The target was a DUF2188 domain-containing protein from Caulobacter, or possibly one domain of it. Its binding site lay mainly across strands and their connecting loops, with a helix to one side.

Target sequence: MNKSLGERIVITVCRNEGLWAAEEAGVYFGASADKDIAKASAAKRARERMGQGHTCQIRISGEHGFAI

Starting antibody Fv: VH: EVQLVESGGGLVQPGGSLRLSCATSGFTFDDSMMSWVRQPPGKALEWLGFIRQGVLGGTTEYSASVKGRFSISRDNSQSILYLQMNTLRAEDSATYYCARMRFSINALKYWGQGTSVTVSS VL: DIVMTQSPSSLAVSAGEKVTMSCKSSQSLFADAVGGNILAWYQQKPGQSPKLLIYWASNRLSGVPDRFTGSGSGTDFTLTINGVQAEDLAVYYCKQNRRLITFGGGTKLELK

All structures and effects on binding here were computed estimates, not measurements. Numbering runs sequentially along each chain. Residues marked VH or VL belong to the binder, and all others to the target. Each candidate was made from, and compared with, the best design so far, called the parent.

The first candidate, VH R102Y, was predicted to underperform the parent. VH Arg102, in CDR-H3, had lain against Glu17 and formed a salt bridge with it. With tyrosine, the complex could not be modelled reliably. Losing the positive charge beside an acidic loop was a plausible cause.

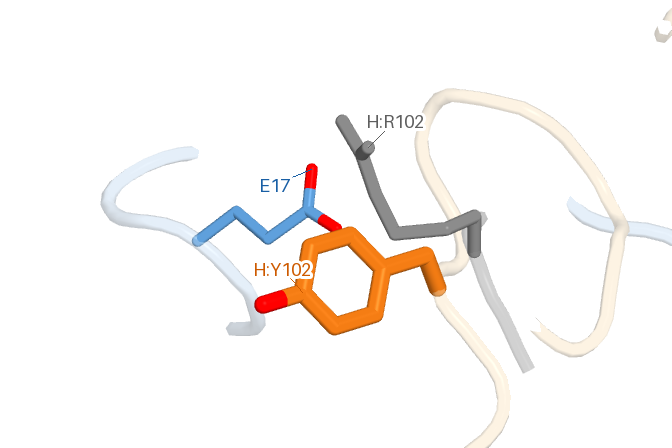
VH R102Y beside target Glu17, with the old side chain gray, the new one orange and target residues blue, as in all close-ups. In every panel, a dashed line is a polar contact in that particular model; the description keeps to bonds found in a majority of the models.

For VH D31E + VL A33S, predicted affinity improved greatly, and this became the parent. In CDR-H1, VH Asp31 had only grazed the stretch from Arg15 to Gly18. Glutamate, one methylene longer, formed a salt bridge with Arg15 and hydrogen bonds to the backbone of Glu17 and Gly18. VL Ser33 rested on Phe29 as alanine had. The added reach was the likelier explanation, though neither change was tested alone.

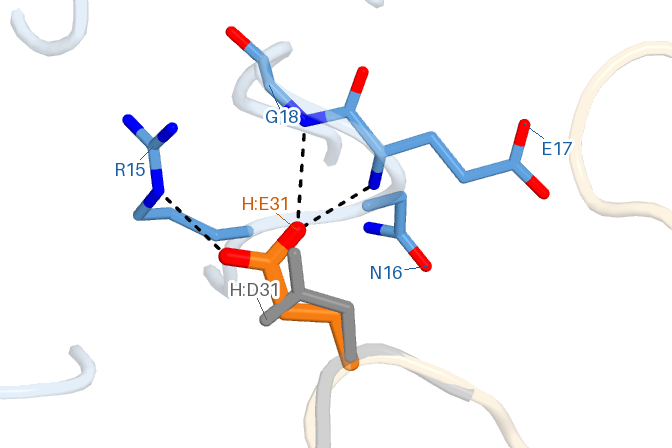
VH D31E with target Arg15, Asn16, Glu17 and Gly18.

With VH E31D + VH L56T + VL R98V, the binder was expected to bind worse. Aspartate gave up the bonds that glutamate had made, and VH position 56 had no lasting contact before or after. Valine removed the positive charge of VL Arg98 from near Arg45, but any relief was apparently outweighed.

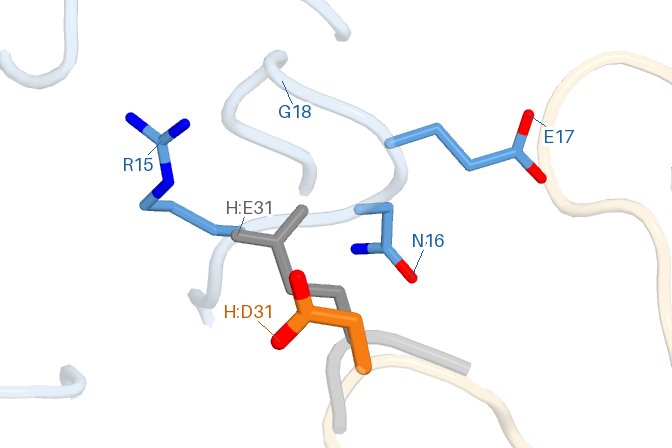
VH E31D with target Arg15 through Gly18.

The VH F103K candidate was predicted to bind far less tightly than the parent. VH Phe103, in CDR-H3, had nestled among Asn16, Glu17, Leu19, Ala21 and Tyr28. Lysine left the binding geometry uncertain. Even with Glu17 nearby, a flexible, charged chain seemed a poor substitute for a flat ring on this partly hydrophobic patch.

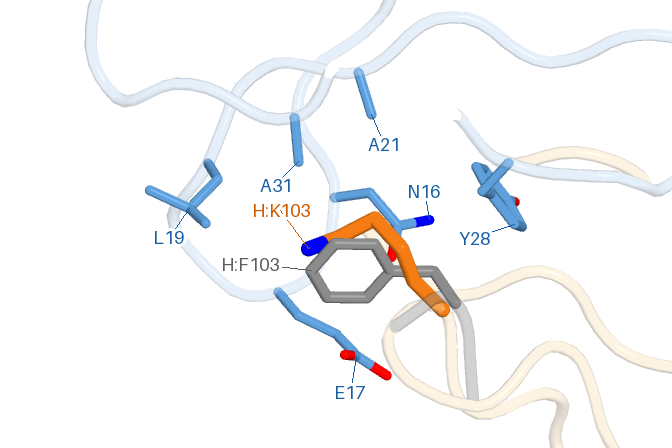
VH F103K with target Asn16, Glu17, Leu19, Ala21 and Tyr28.

All told, VH M33F + VH Q53N + VH V55Y bound far more weakly in the prediction, with no dependable placement. VH Met33 had touched Glu23 and Tyr28, while VH Gln53 had lain against Cys14 and hydrogen-bonded to Asn16, Tyr28 and the Arg15 backbone. VH Val55 had only brushed Ser61. The new rings may have crowded the interface, or asparagine may have fallen short.

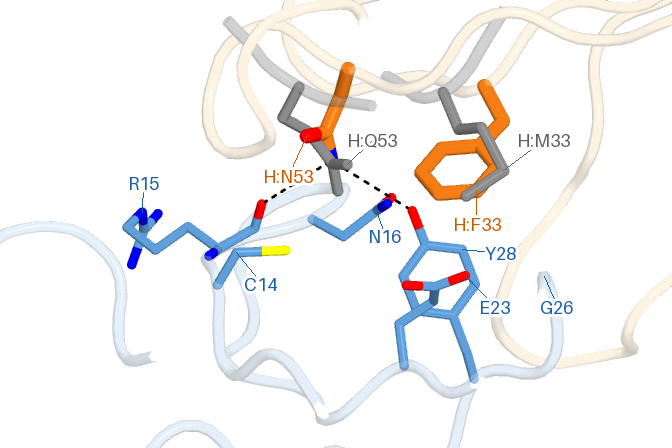
VH Q53N and VH M33F with target Cys14, Arg15, Asn16, Glu23 and Tyr28.

When VL D32S was assessed, it outperformed the parent in the prediction and replaced it. VL Asp32, in CDR-L1, had held no lasting contact, whereas serine hydrogen-bonded to Arg45 on the helix. Removing a negative charge near Glu48 may also have helped.

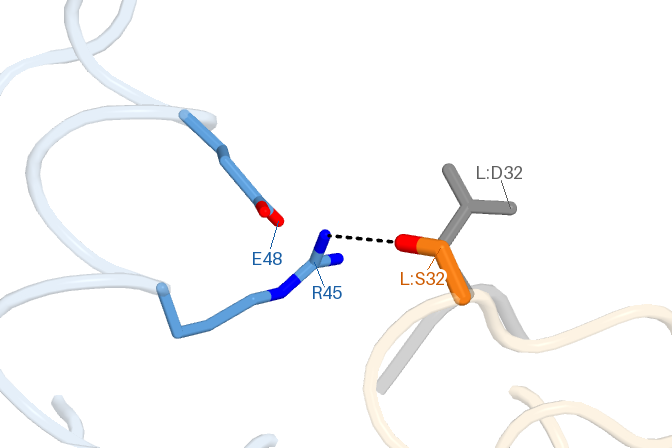
VL D32S with target Arg45 and Glu48.

For VH E31T + VH F103Y + VL S33G, predicted affinity fell sharply, and no trustworthy complex emerged. Threonine lacked the charge and reach of VH Glu31, tyrosine added a hydroxyl to the ring beside Leu19 and Ala21, and glycine removed the side chain touching Phe29. Any of these could have been responsible.

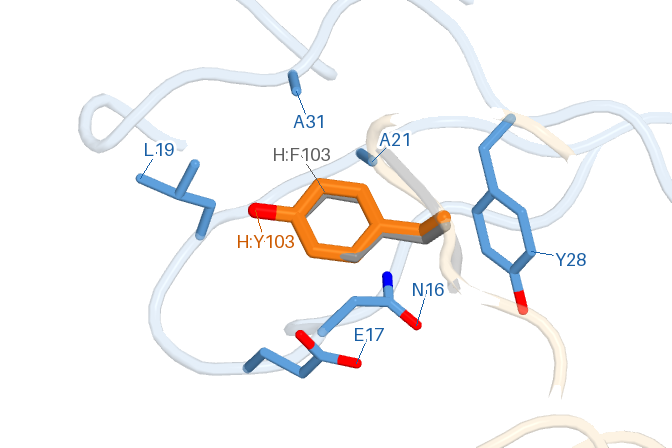
VH F103Y with target Asn16, Glu17, Leu19, Ala21 and Tyr28.

With VH L56H + VH F103L + VL S33G, the binder was expected to bind much worse, and its position was unresolved. VH Leu56 had no lasting contact to lose. Leucine at VH 103 kept the hydrophobic character but not the flat ring, which may have mattered. However, this candidate shared VL S33G with the previous one, so the ring alone could not be blamed.

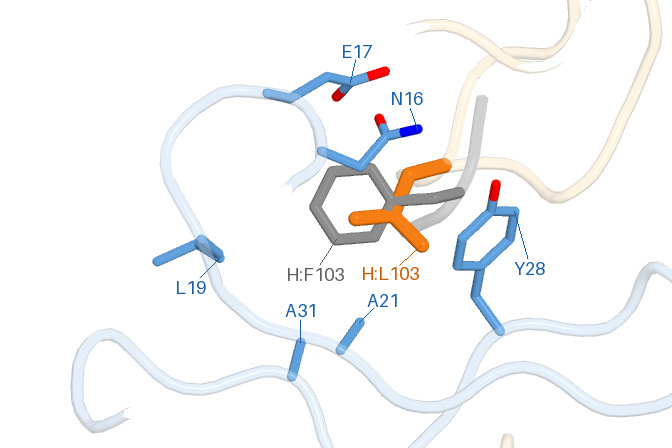
VH F103L with target Asn16, Glu17, Leu19, Ala21 and Tyr28.

The VH R52L + VH V55H + VH L56V candidate, altered only in CDR-H2, was predicted to bind far less tightly. Leucine still touched Glu23 but could not reproduce the salt bridge of VH Arg52, probably the main cost. The histidine made glancing contacts and the valine reached Ser61, while VH Met101 lost Tyr28 and VL Leu100 lost its backbone hydrogen bond to Ala25.

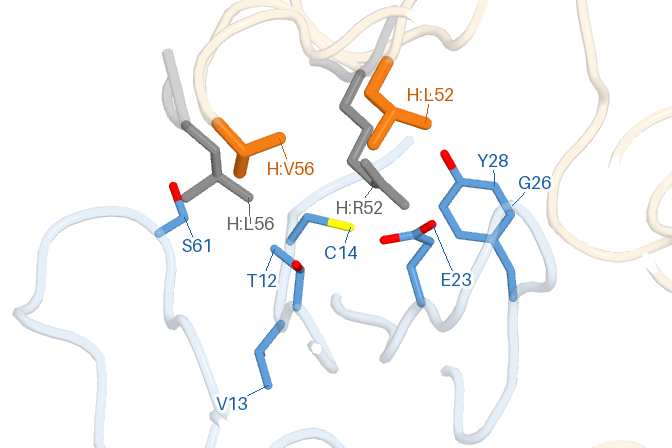
VH R52L and VH L56V with target Cys14, Glu23, Tyr28 and Ser61.

Overall, VL A31D bound more strongly in the prediction and became the parent. Alanine had made no lasting contact, whereas aspartate formed a salt bridge with Arg45. The hydrogen bond to Arg45 passed from VL Ser32 to VL Ser33, and VL Ile38 met Val27. Since serine had done better than aspartate one position along, the basic helix seemed to reward an acid only where it was well placed.

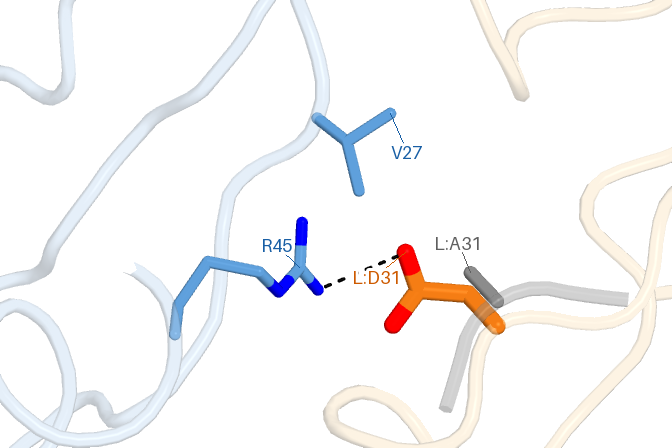
VL A31D with target Val27 and Arg45.

Once assessed, VH G54K + VL N59T + VL R99Q was predicted to underperform the parent. None of the new side chains held a contact, and of the old ones only VL Arg99 had grazed the target, at Ala25. Elsewhere, VH Glu31 lost its salt bridge to Arg15 and VH Met33 lost Glu23. The effect looked indirect, and local contacts did not explain it.

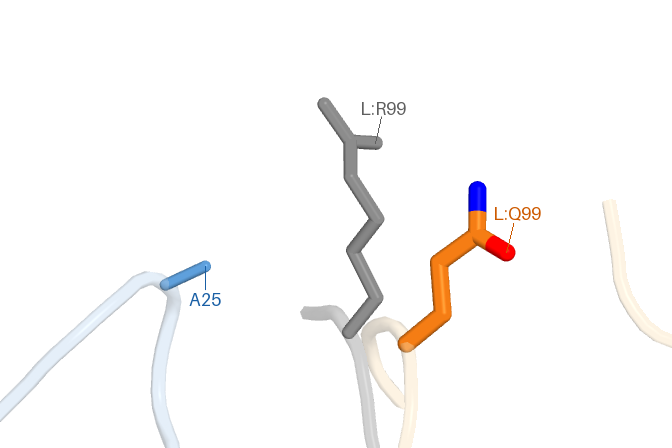
VL R99Q with target Ala25.

For VL I38F + VL R98Y, predicted affinity dropped steeply, and the model found no convincing arrangement. VL Ile38 had rested against Val27, and VL Arg98 had sat near the similarly charged Arg49. Removing that repulsion might have helped, but the aromatic replacements may have been too bulky.

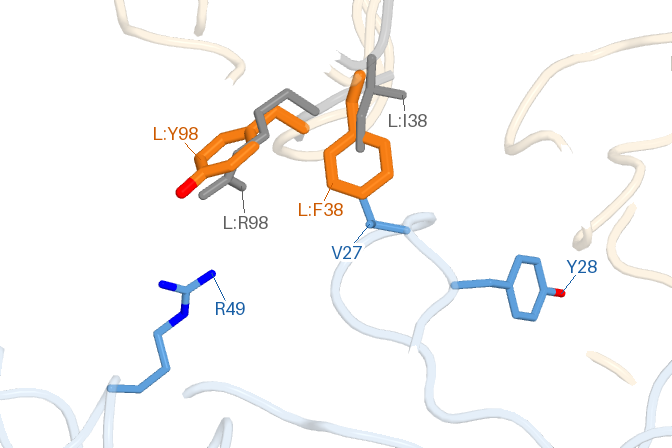
VL R98Y and VL I38F with target Val27, Tyr28 and Arg49.

With VH E31D + VH N106P, the binder was expected to bind much worse. Aspartate again lost the bonds to Arg15, Glu17 and Gly18. VH Asn106 had touched Val27 and Tyr28 and hydrogen-bonded to the Tyr28 backbone, while proline, which cannot donate a hydrogen bond, held no contact. VH Gln53 also lost its hold on Cys14, Arg15 and Asn16, suggesting a wider shift.

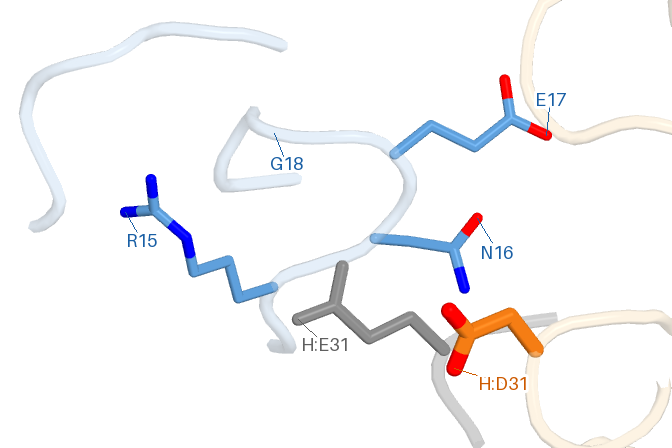
VH E31D with target Arg15 through Gly18.

The VH N106Y + VL S32F candidate was predicted to bind far less tightly, and could not be placed with confidence. VL Ser32 had only skimmed Glu48, so losing the small amide of VH Asn106 at the strand backbone seemed the likelier cause. That fitted the proline result, although neither replacement was isolated.

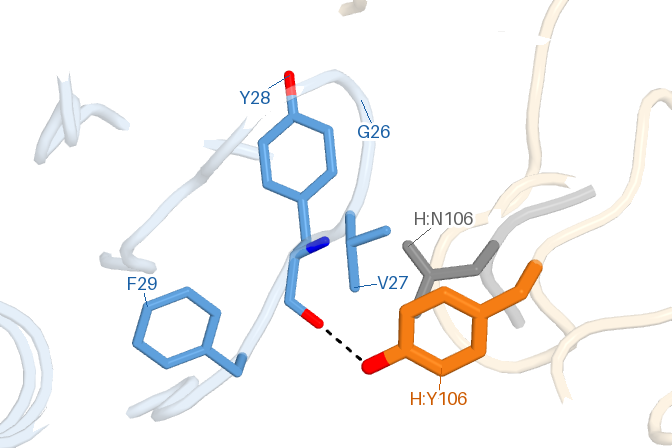
VH N106Y with target Gly26, Val27, Tyr28 and Phe29.

Taken together, VH Q53S + VH L56I + VL G36Q bound more strongly in the prediction and became the parent. Serine surrendered the hydrogen bonds of VH Gln53 and only brushed Cys14. Yet where leucine had held no lasting contact in the parent, VH Ile56 settled against Thr12, Cys14, Arg59, Ile60 and Ser61. VL Gln36 stayed clear of the target, while VL Val34 gained Phe29. The new packing plausibly outweighed the losses, which included the Arg15 salt bridge and the contact of VL Ile38 with Val27.

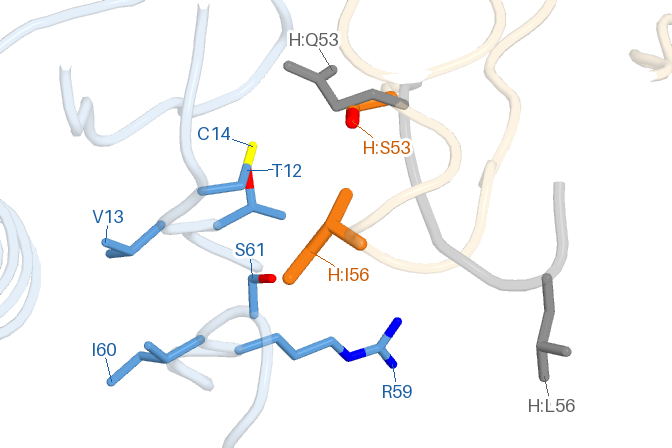
VH L56I and VH Q53S with target Thr12, Cys14, Arg59, Ile60 and Ser61, the old binder overlaid on the new pose.

On assessment, VH F50Y + VH T59S + VH F103G was predicted to underperform the parent. VH Tyr50 kept the contacts with Ala25 and Gly26 and added a hydrogen bond to the Gly26 backbone, while VH position 59 still only grazed Arg59. Glycine gave up the ring's packing, though its backbone and VH Ser104 now bonded to Glu17, and VH Arg100 lost its salt bridge there. The flexible loop apparently adapted without making up for the phenylalanine.

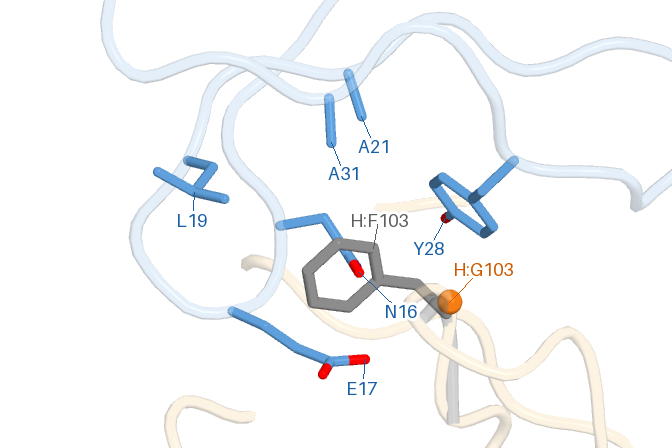
VH F103G with target Asn16, Glu17, Leu19, Ala21 and Tyr28.

The best design overall carried VH D31E + Q53S + L56I and VL A31D + D32S + A33S + G36Q. It was predicted to bind far better than the start, with a confidently modelled interface.

Final sequence: VH: EVQLVESGGGLVQPGGSLRLSCATSGFTFDESMMSWVRQPPGKALEWLGFIRSGVIGGTTEYSASVKGRFSISRDNSQSILYLQMNTLRAEDSATYYCARMRFSINALKYWGQGTSVTVSS VL: DIVMTQSPSSLAVSAGEKVTMSCKSSQSLFDSSVGQNILAWYQQKPGQSPKLLIYWASNRLSGVPDRFTGSGSGTDFTLTINGVQAEDLAVYYCKQNRRLITFGGGTKLELK

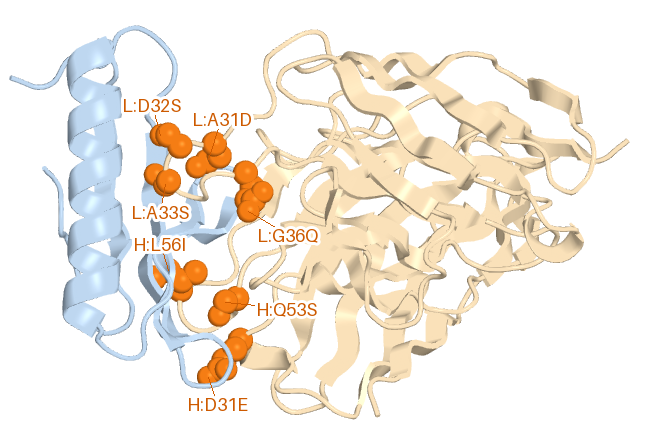
The final complex, with the target pale blue, the binder pale orange and side chains differing from the start as orange spheres.

The predictions favored a hydrophobic core of phenylalanine at VH 103 against Leu19, Ala21 and Tyr28, supported by VH Met33 and VH Met101, with isoleucine at VH 56 over Thr12 and Cys14. Around it they favored complementary charge: VH Arg52 for Glu23, VH Arg100 and VH Arg102 toward Glu17, and VL Asp31 for Arg45, with small serines at VL 32 and 33. Exposed target backbone was served by the long glutamate at VH 31, by VH Asn106 and VL Asn97, and by the backbone of VL Leu100.

The changes to avoid were replacing VH Phe103 or VH Asn106, shortening VH Glu31, removing the arginines facing acidic residues, and adding large rings at the interface, though much of that evidence came from combined changes. VL Arg98 remained near Arg45 and Arg49, and whether relieving that repulsion alone would help was never tested.